The target is the 30S ribosomal protein S30 from Uliginosibacterium.

Target sequence: MKLAIKKISGTPLDHAVIAHIERRAEFALARLKLHVQQVQVGLIDLNGPRGGIDKCCQVQVKLAGEPALVVAETSEDSYAAINRAFSVASHLAARRIERRSHRRHPEMREMLQVPAIVG

Starting nanobody, numbered sequentially along its chain: QVQLQESGGGLVQPGGSLRLSCAASGFTLDNYIMSWVRQAPGEGREWVSYIVGIFGTTYYADSVKGRFTIARDNVKNTLYLLMDSLKSDDTAVYYCARARRAYSPPPDGIEIDVWGQGTQVTVSS

A model of the two together, with the target as the first chain:
Amino acid sequence: MKLAIKKISGTPLDHAVIAHIERRAEFALARLKLHVQQVQVGLIDLNGPRGGIDKCCQVQVKLAGEPALVVAETSEDSYAAINRAFSVASHLAARRIERRSHRRHPEMREMLQVPAIVG
Amino acid sequence: QVQLQESGGGLVQPGGSLRLSCAASGFTLDNYIMSWVRQAPGEGREWVSYIVGIFGTTYYADSVKGRFTIARDNVKNTLYLLMDSLKSDDTAVYYCARARRAYSPPPDGIEIDVWGQGTQVTVSS
Repeated sequence: MKLAIKKISGTPLDHAVIAHIERRAEFALARLKLHVQQVQVGLIDLNGPRGGIDKCCQVQVKLAGEPALVVAETSEDSYAAINRAFSVASHLAARRIERRSHRRHPEMREMLQVPAIVG
Repeated sequence: QVQLQESGGGLVQPGGSLRLSCAASGFTLDNYIMSWVRQAPGEGREWVSYIVGIFGTTYYADSVKGRFTIARDNVKNTLYLLMDSLKSDDTAVYYCARARRAYSPPPDGIEIDVWGQGTQVTVSS
């Protein structure tokens, strides 16, 4: 699994934040690594001046044979934005892979229901 | 302070072309997921295209794929929609939109926090 971290705006990229992203990416996507070709992560400070929710984490997951997944999450806190972005990305990637397998086995598709997303 | 202002709409014949523009102020376009959304009379809003700000990756609705191109000019801080081979079904008000949260692919989970006022595109012979 190839990980690329890209900072776009404002704040210096802290080594602790980089380490956190690397750990979250491995934790969230390791079980899917046979299907994940690349993960791109960006951190953006949306409202450099005073503002409430102003840290954005954008995650793009490139899957084999599928369109890429994109997740953008915002929070007042960088770590929270990162955590939620990877949690959602993992959930969506797993569902995308499951739908591909489900398409090969129609009976299983009918038995599956869309679970509530734990936010 | 934060604004999106569309222009470039108009009346065009089937098979014709238009370029829509969306001037952004108060923020930098390439930090955001930016989208074009359209609404035909009496219908709900339909996602047309978006561009992932920091990655430059583009996505298109199946109804416009191969005919429409989303692009941006970061120097002018302007988003574009280049529309070719226009059909009567493309008649709508076209909105420029900025997403705060997005789950790909649309329409699932795009949360728009800034809308433009819209520009009318009419495709009629």

Every structure and binding effect described here is predicted by computation, not measured.

The first variant is T57->L/S104->P. The binder's T57, in CDR2, hydrogen-bonds to target Q60, while S104, in CDR3, rests against target L69 and V70 and makes a backbone hydrogen bond with the latter. The pair is predicted to impair binding severely, and no reliable complex emerges. Proline lacks the backbone NH used in strand pairing, but neither mutation can be blamed alone.

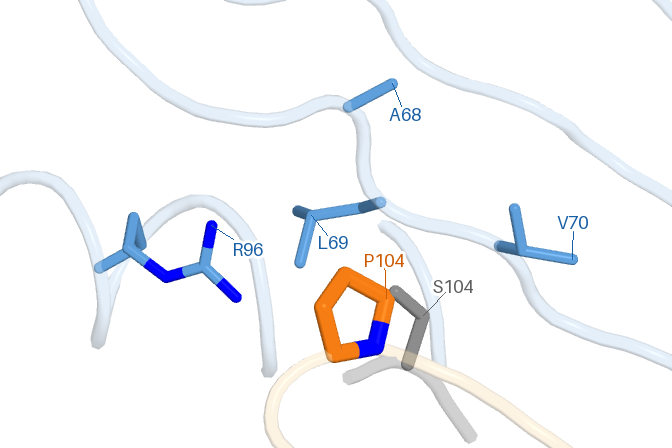
S104->P overlaid on the earlier pose, with the old side chain gray, the new one orange, and target residues including L69 and V70 blue. Only one of the repeated predictions is pictured each time, with dashes for its possible hydrogen bonds; the text follows the consensus of the predictions, so the two can differ.

Next, Y32->F/F55->H alters two aromatics of the starting design. Y32, in CDR1, touches target L46, and F55, in CDR2, covers target Q40, V41, Q58 and Q60. The result is a large predicted loss, with no dependable pose. Either the missing hydroxyl or the smaller, more polar histidine could be responsible.

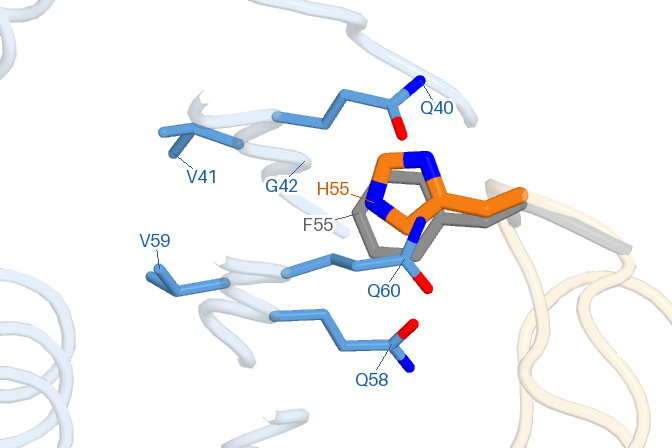
F55->H overlaid on the earlier pose, near target Q40, Q58 and Q60.

In I54->D/Y103->V, the original I54 contacts target I8, G42, I44 and Q58. Y103 lies against target V71, E73, V88 and L92 and hydrogen-bonds to E73. This variant is predicted to bind far worse and cannot be placed with confidence. Putting a charge on a greasy patch and removing a broad ring are both plausible costs.

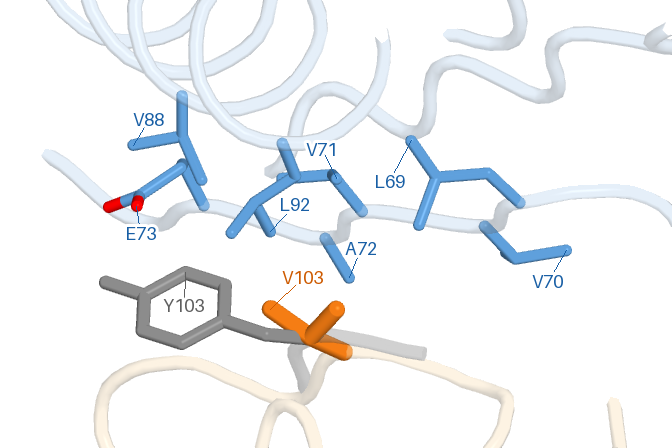
Y103->V among target V71, E73, V88 and L92.

S104->E changes only the serine beside target L69 and V70. Predicted binding is essentially unchanged, so serine stays. The pose shifts and the glutamate forms a salt bridge with target R96, which may just offset the lost contacts with L69 and V70.

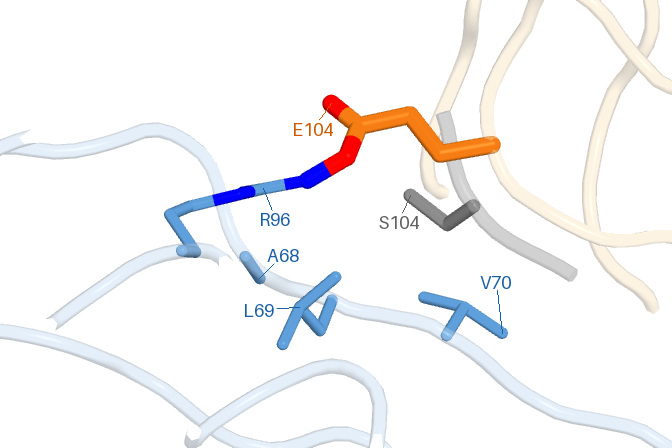
S104->E with target L69, V70 and R96.

Y32->W enlarges the ring that meets target L46. It is predicted to bind about as well and is not adopted. Tryptophan touches the same leucine, so the extra bulk apparently finds nothing new to hold.

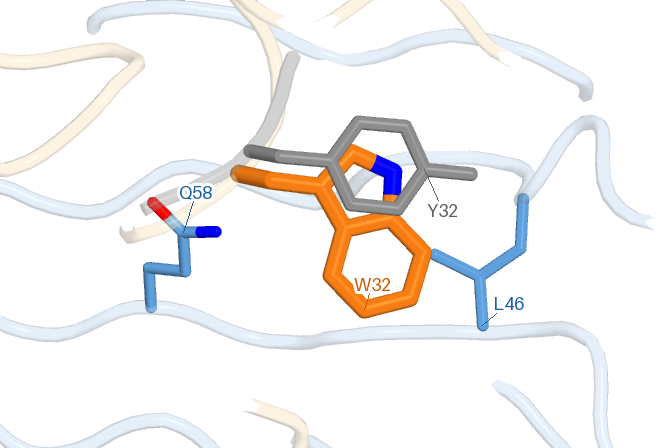
Y32->W beside target L46 and Q58.

I33->N/S104->R replaces an isoleucine that only grazes target Q58, V70 and A72, along with the serine paired to V70. Together they are predicted to diminish binding sharply, leaving no trustworthy pose. Arginine might be repelled by target R96, though the asparagine could also contribute.

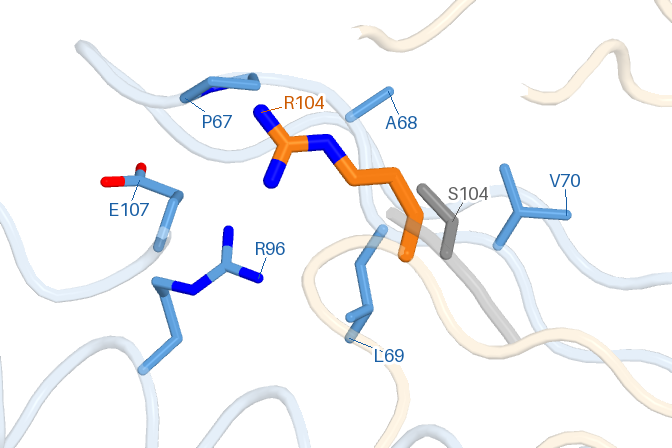
S104->R near target L69, V70, R96 and E107.

A102->K lengthens a CDR3 residue whose backbone hydrogen-bonds to that of target A72. A large predicted loss follows, and the binder's placement becomes uncertain. A long, charged side chain may not fit where the two backbones come so close.

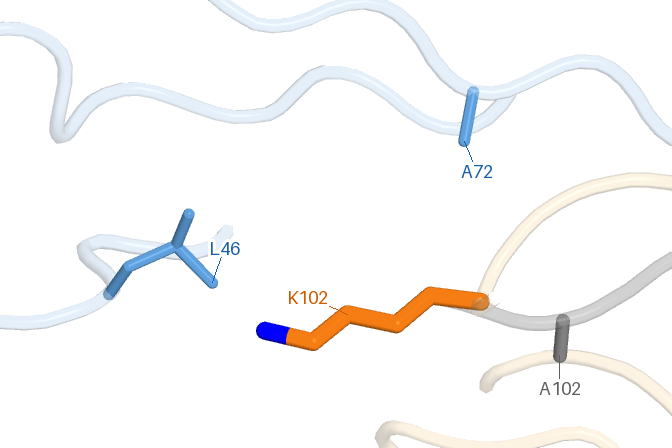
A102->K with target L46 and A72.

I54->L/S104->P changes the isoleucine on target I8, G42, I44 and Q58, and the serine at target V70. The prediction is neutral, and neither is kept. In a shifted pose, L54 trades target I44 for packing and a backbone hydrogen bond with target K6, while P104 retains only L69. Proline is thus tolerable here in some settings.

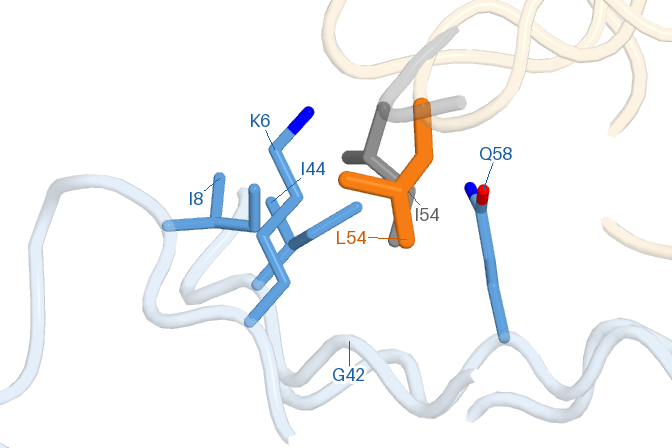
I54->L among target K6, I8, G42, I44 and Q58.

In V52->I/F55->L, the valine sits on target V70 and the phenylalanine spans target Q40, V41, Q58 and Q60. The variant is predicted to bind worse. With no convincing pose to inspect, crowding at position 52 and loss of the flat ring at 55 both remain possible causes.

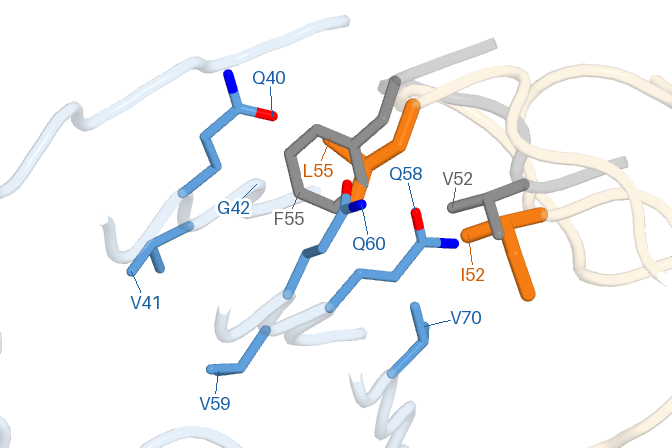
V52->I/F55->L facing target Q40, Q58, Q60 and V70.

P105->E replaces a CDR3 proline that just brushes target R96. There is no clear predicted gain or loss, and the starting sequence remains the working design. The pose moves and the glutamate forms salt bridges with target R96 and R99. Such pairs may barely repay the cost of shedding water.

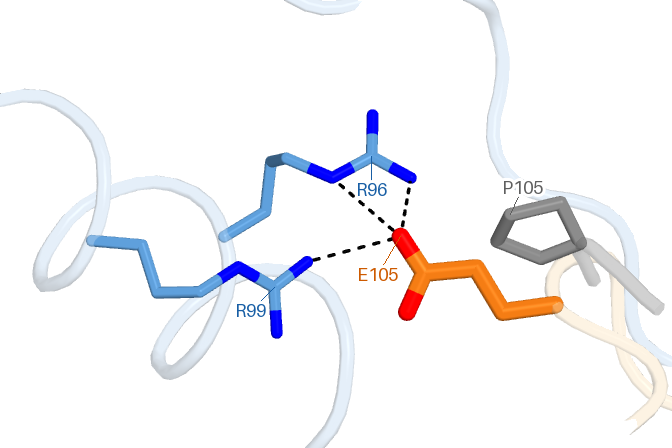
P105->E with target R96 and R99.

Y32->L/T57->L puts leucines in place of the tyrosine on target L46 and the threonine bonded to target Q60. This is predicted to improve binding and becomes the working design. L32 reaches both target I44 and L46, and L57 lies against Q60. As the pose shifts, binder I33 meets target Q58, binder I54 meets target K6, and binder R98 hydrogen-bonds to the L46 backbone, while binder Y59 leaves target V70. A closer nonpolar fit may explain the gain, though the credit cannot be divided.

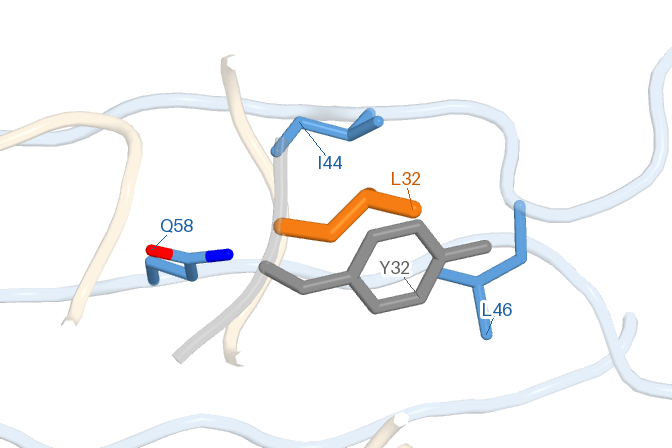
Y32->L beside target I44, L46 and Q58.

On that background comes I54->L/P106->D. I54 now contacts target K6, I8, G42, I44 and Q58, and P106 touches target M108. The pair is predicted to boost binding, and both mutations are carried forward. L54 keeps all those partners except I44, and D106 has no stable partner. Binder S104 adds a hydrogen bond to the target V70 backbone, while binder P105 loses one to target R96. These contacts do not readily explain the gain.

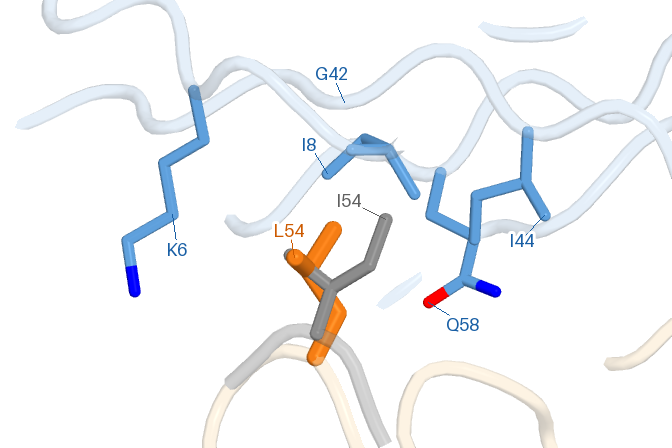
I54->L with target K6, I8, G42, I44 and Q58.

S104->A removes the hydroxyl from a serine that now bonds to the target V70 backbone through both its main chain and its side chain. The variant is predicted to bind better, so alanine joins the working design. Only the bond between backbones remains. Perhaps the hydroxyl costs more to bury than its bond returns.

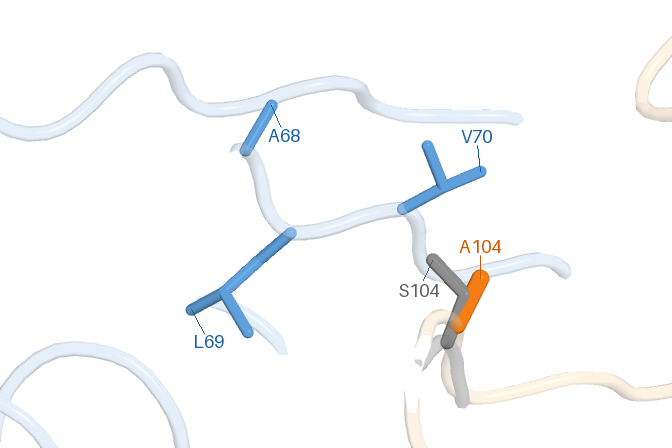
S104->A alongside target A68, L69 and V70.

F55->T/A104->S restores that serine opposite target V70 and removes a ring now touching target K6, Q40, Q58, V59, Q60 and V70. The predicted loss is large. The pose shifts, and T55 contacts only Q60, with a hydrogen bond, while S104 keeps the backbone pairing. The reversal probably costs something, but the size of the drop suggests that the ring matters too.

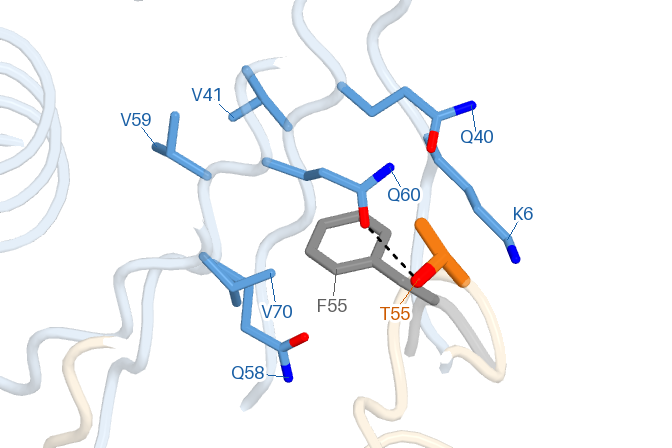
F55->T among target K6, Q40, Q58, Q60 and V70.

R100->D reverses the charge of a CDR3 residue whose backbone hydrogen-bonds to target T74. Predicted binding holds steady, and arginine is retained. Aspartate keeps the bond and also leans on T74, suggesting that the backbone matters more than the charge here.

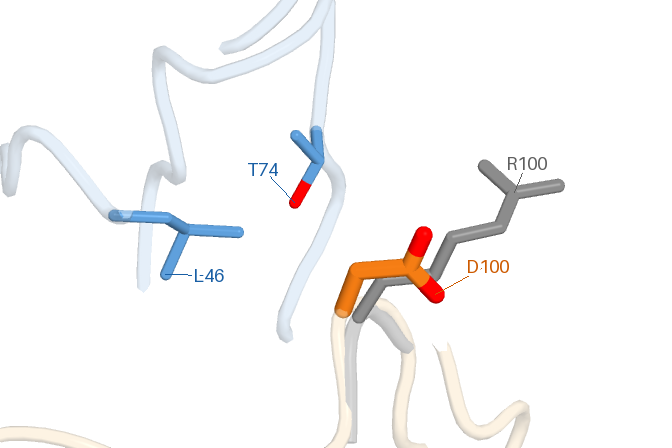
R100->D near target L46 and T74.

L54->Q puts a polar amide in place of the leucine on target K6, I8, G42 and Q58. It is predicted to impair binding. Glutamine only skims that surface, and binder L32 loses touch with target L46. The patch appears to prefer a hydrophobic partner.

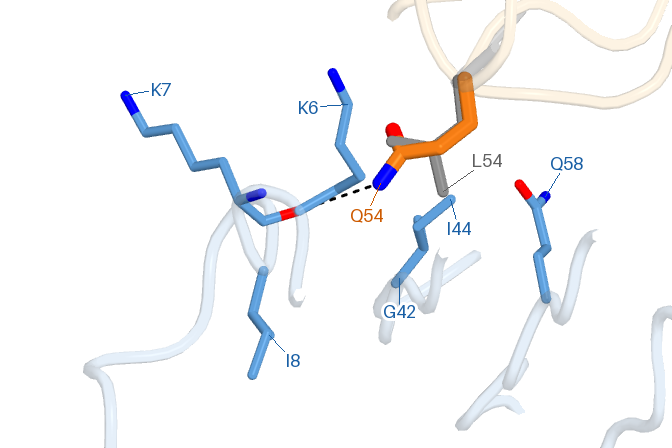
L54->Q with target K6, I8, G42 and Q58.

I33->V/R101->N shortens the residues resting on target Q58 and E73, respectively. This variant is predicted to bind far worse. V33 hardly reaches Q58, while N101 still touches E73 and adds a hydrogen bond to the target T74 backbone. Looser packing, the loss of a positive charge near E73, or both may be the cause.

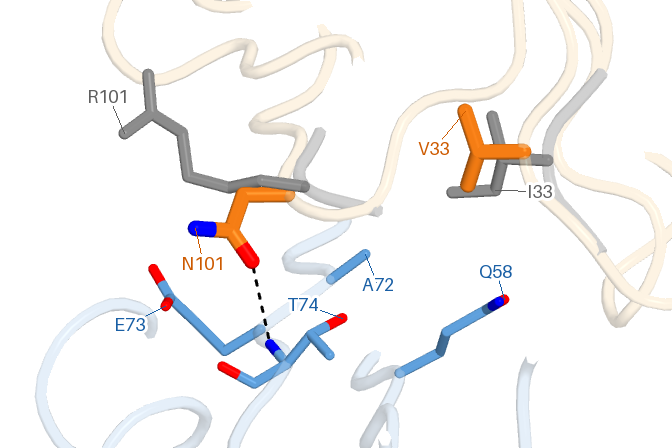
I33->V/R101->N with target Q58, A72, E73 and T74.

The best design overall carries Y32->L/I54->L/T57->L/S104->A/P106->D. It is predicted to bind far better than the starting nanobody, with a confidently modelled interface.

Final sequence: QVQLQESGGGLVQPGGSLRLSCAASGFTLDNLIMSWVRQAPGEGREWVSYIVGLFGLTYYADSVKGRFTIARDNVKNTLYLLMDSLKSDDTAVYYCARARRAYAPDPDGIEIDVWGQGTQVTVSS

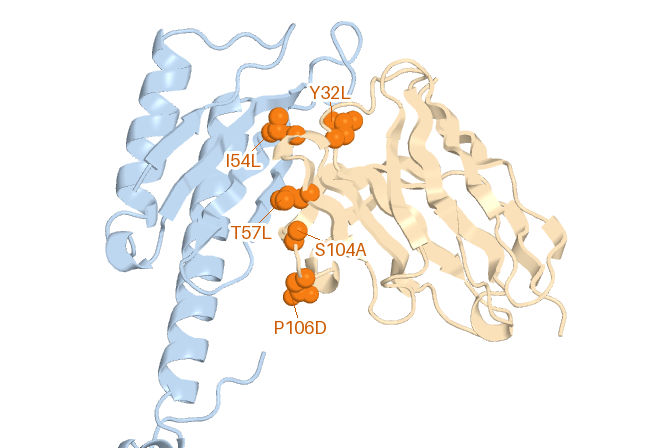
The final complex, with the target pale blue, the binder pale orange and the side chains that differ from the start as orange spheres.

The predictions favor a binder that pairs with one target strand and covers the neighbouring sheet with hydrophobic side chains. In CDR3, small alanines at 102 and 104 suit backbone pairing with target A72 and V70. Between them, Y103 reaches target V71 and the helix residues V88 and L92, and both it and binder R101 engage target E73.

On the sheet, the favored arrangement has leucine at binder position 32 against target I44 and L46, isoleucine at 33 against Q58, and valine at 52 against V70. Position 54 suits an aliphatic side chain over target I8 and G42, and position 55 a phenyl ring across target Q40, Q58 and Q60. Several of these preferences rest on paired mutations and remain tentative.

The predictions argue against polar residues at 54 and lysine at 102 and, less directly, against shrinking F55 or Y103. Adding salt bridges to target R96 or R99 brings no predicted gain.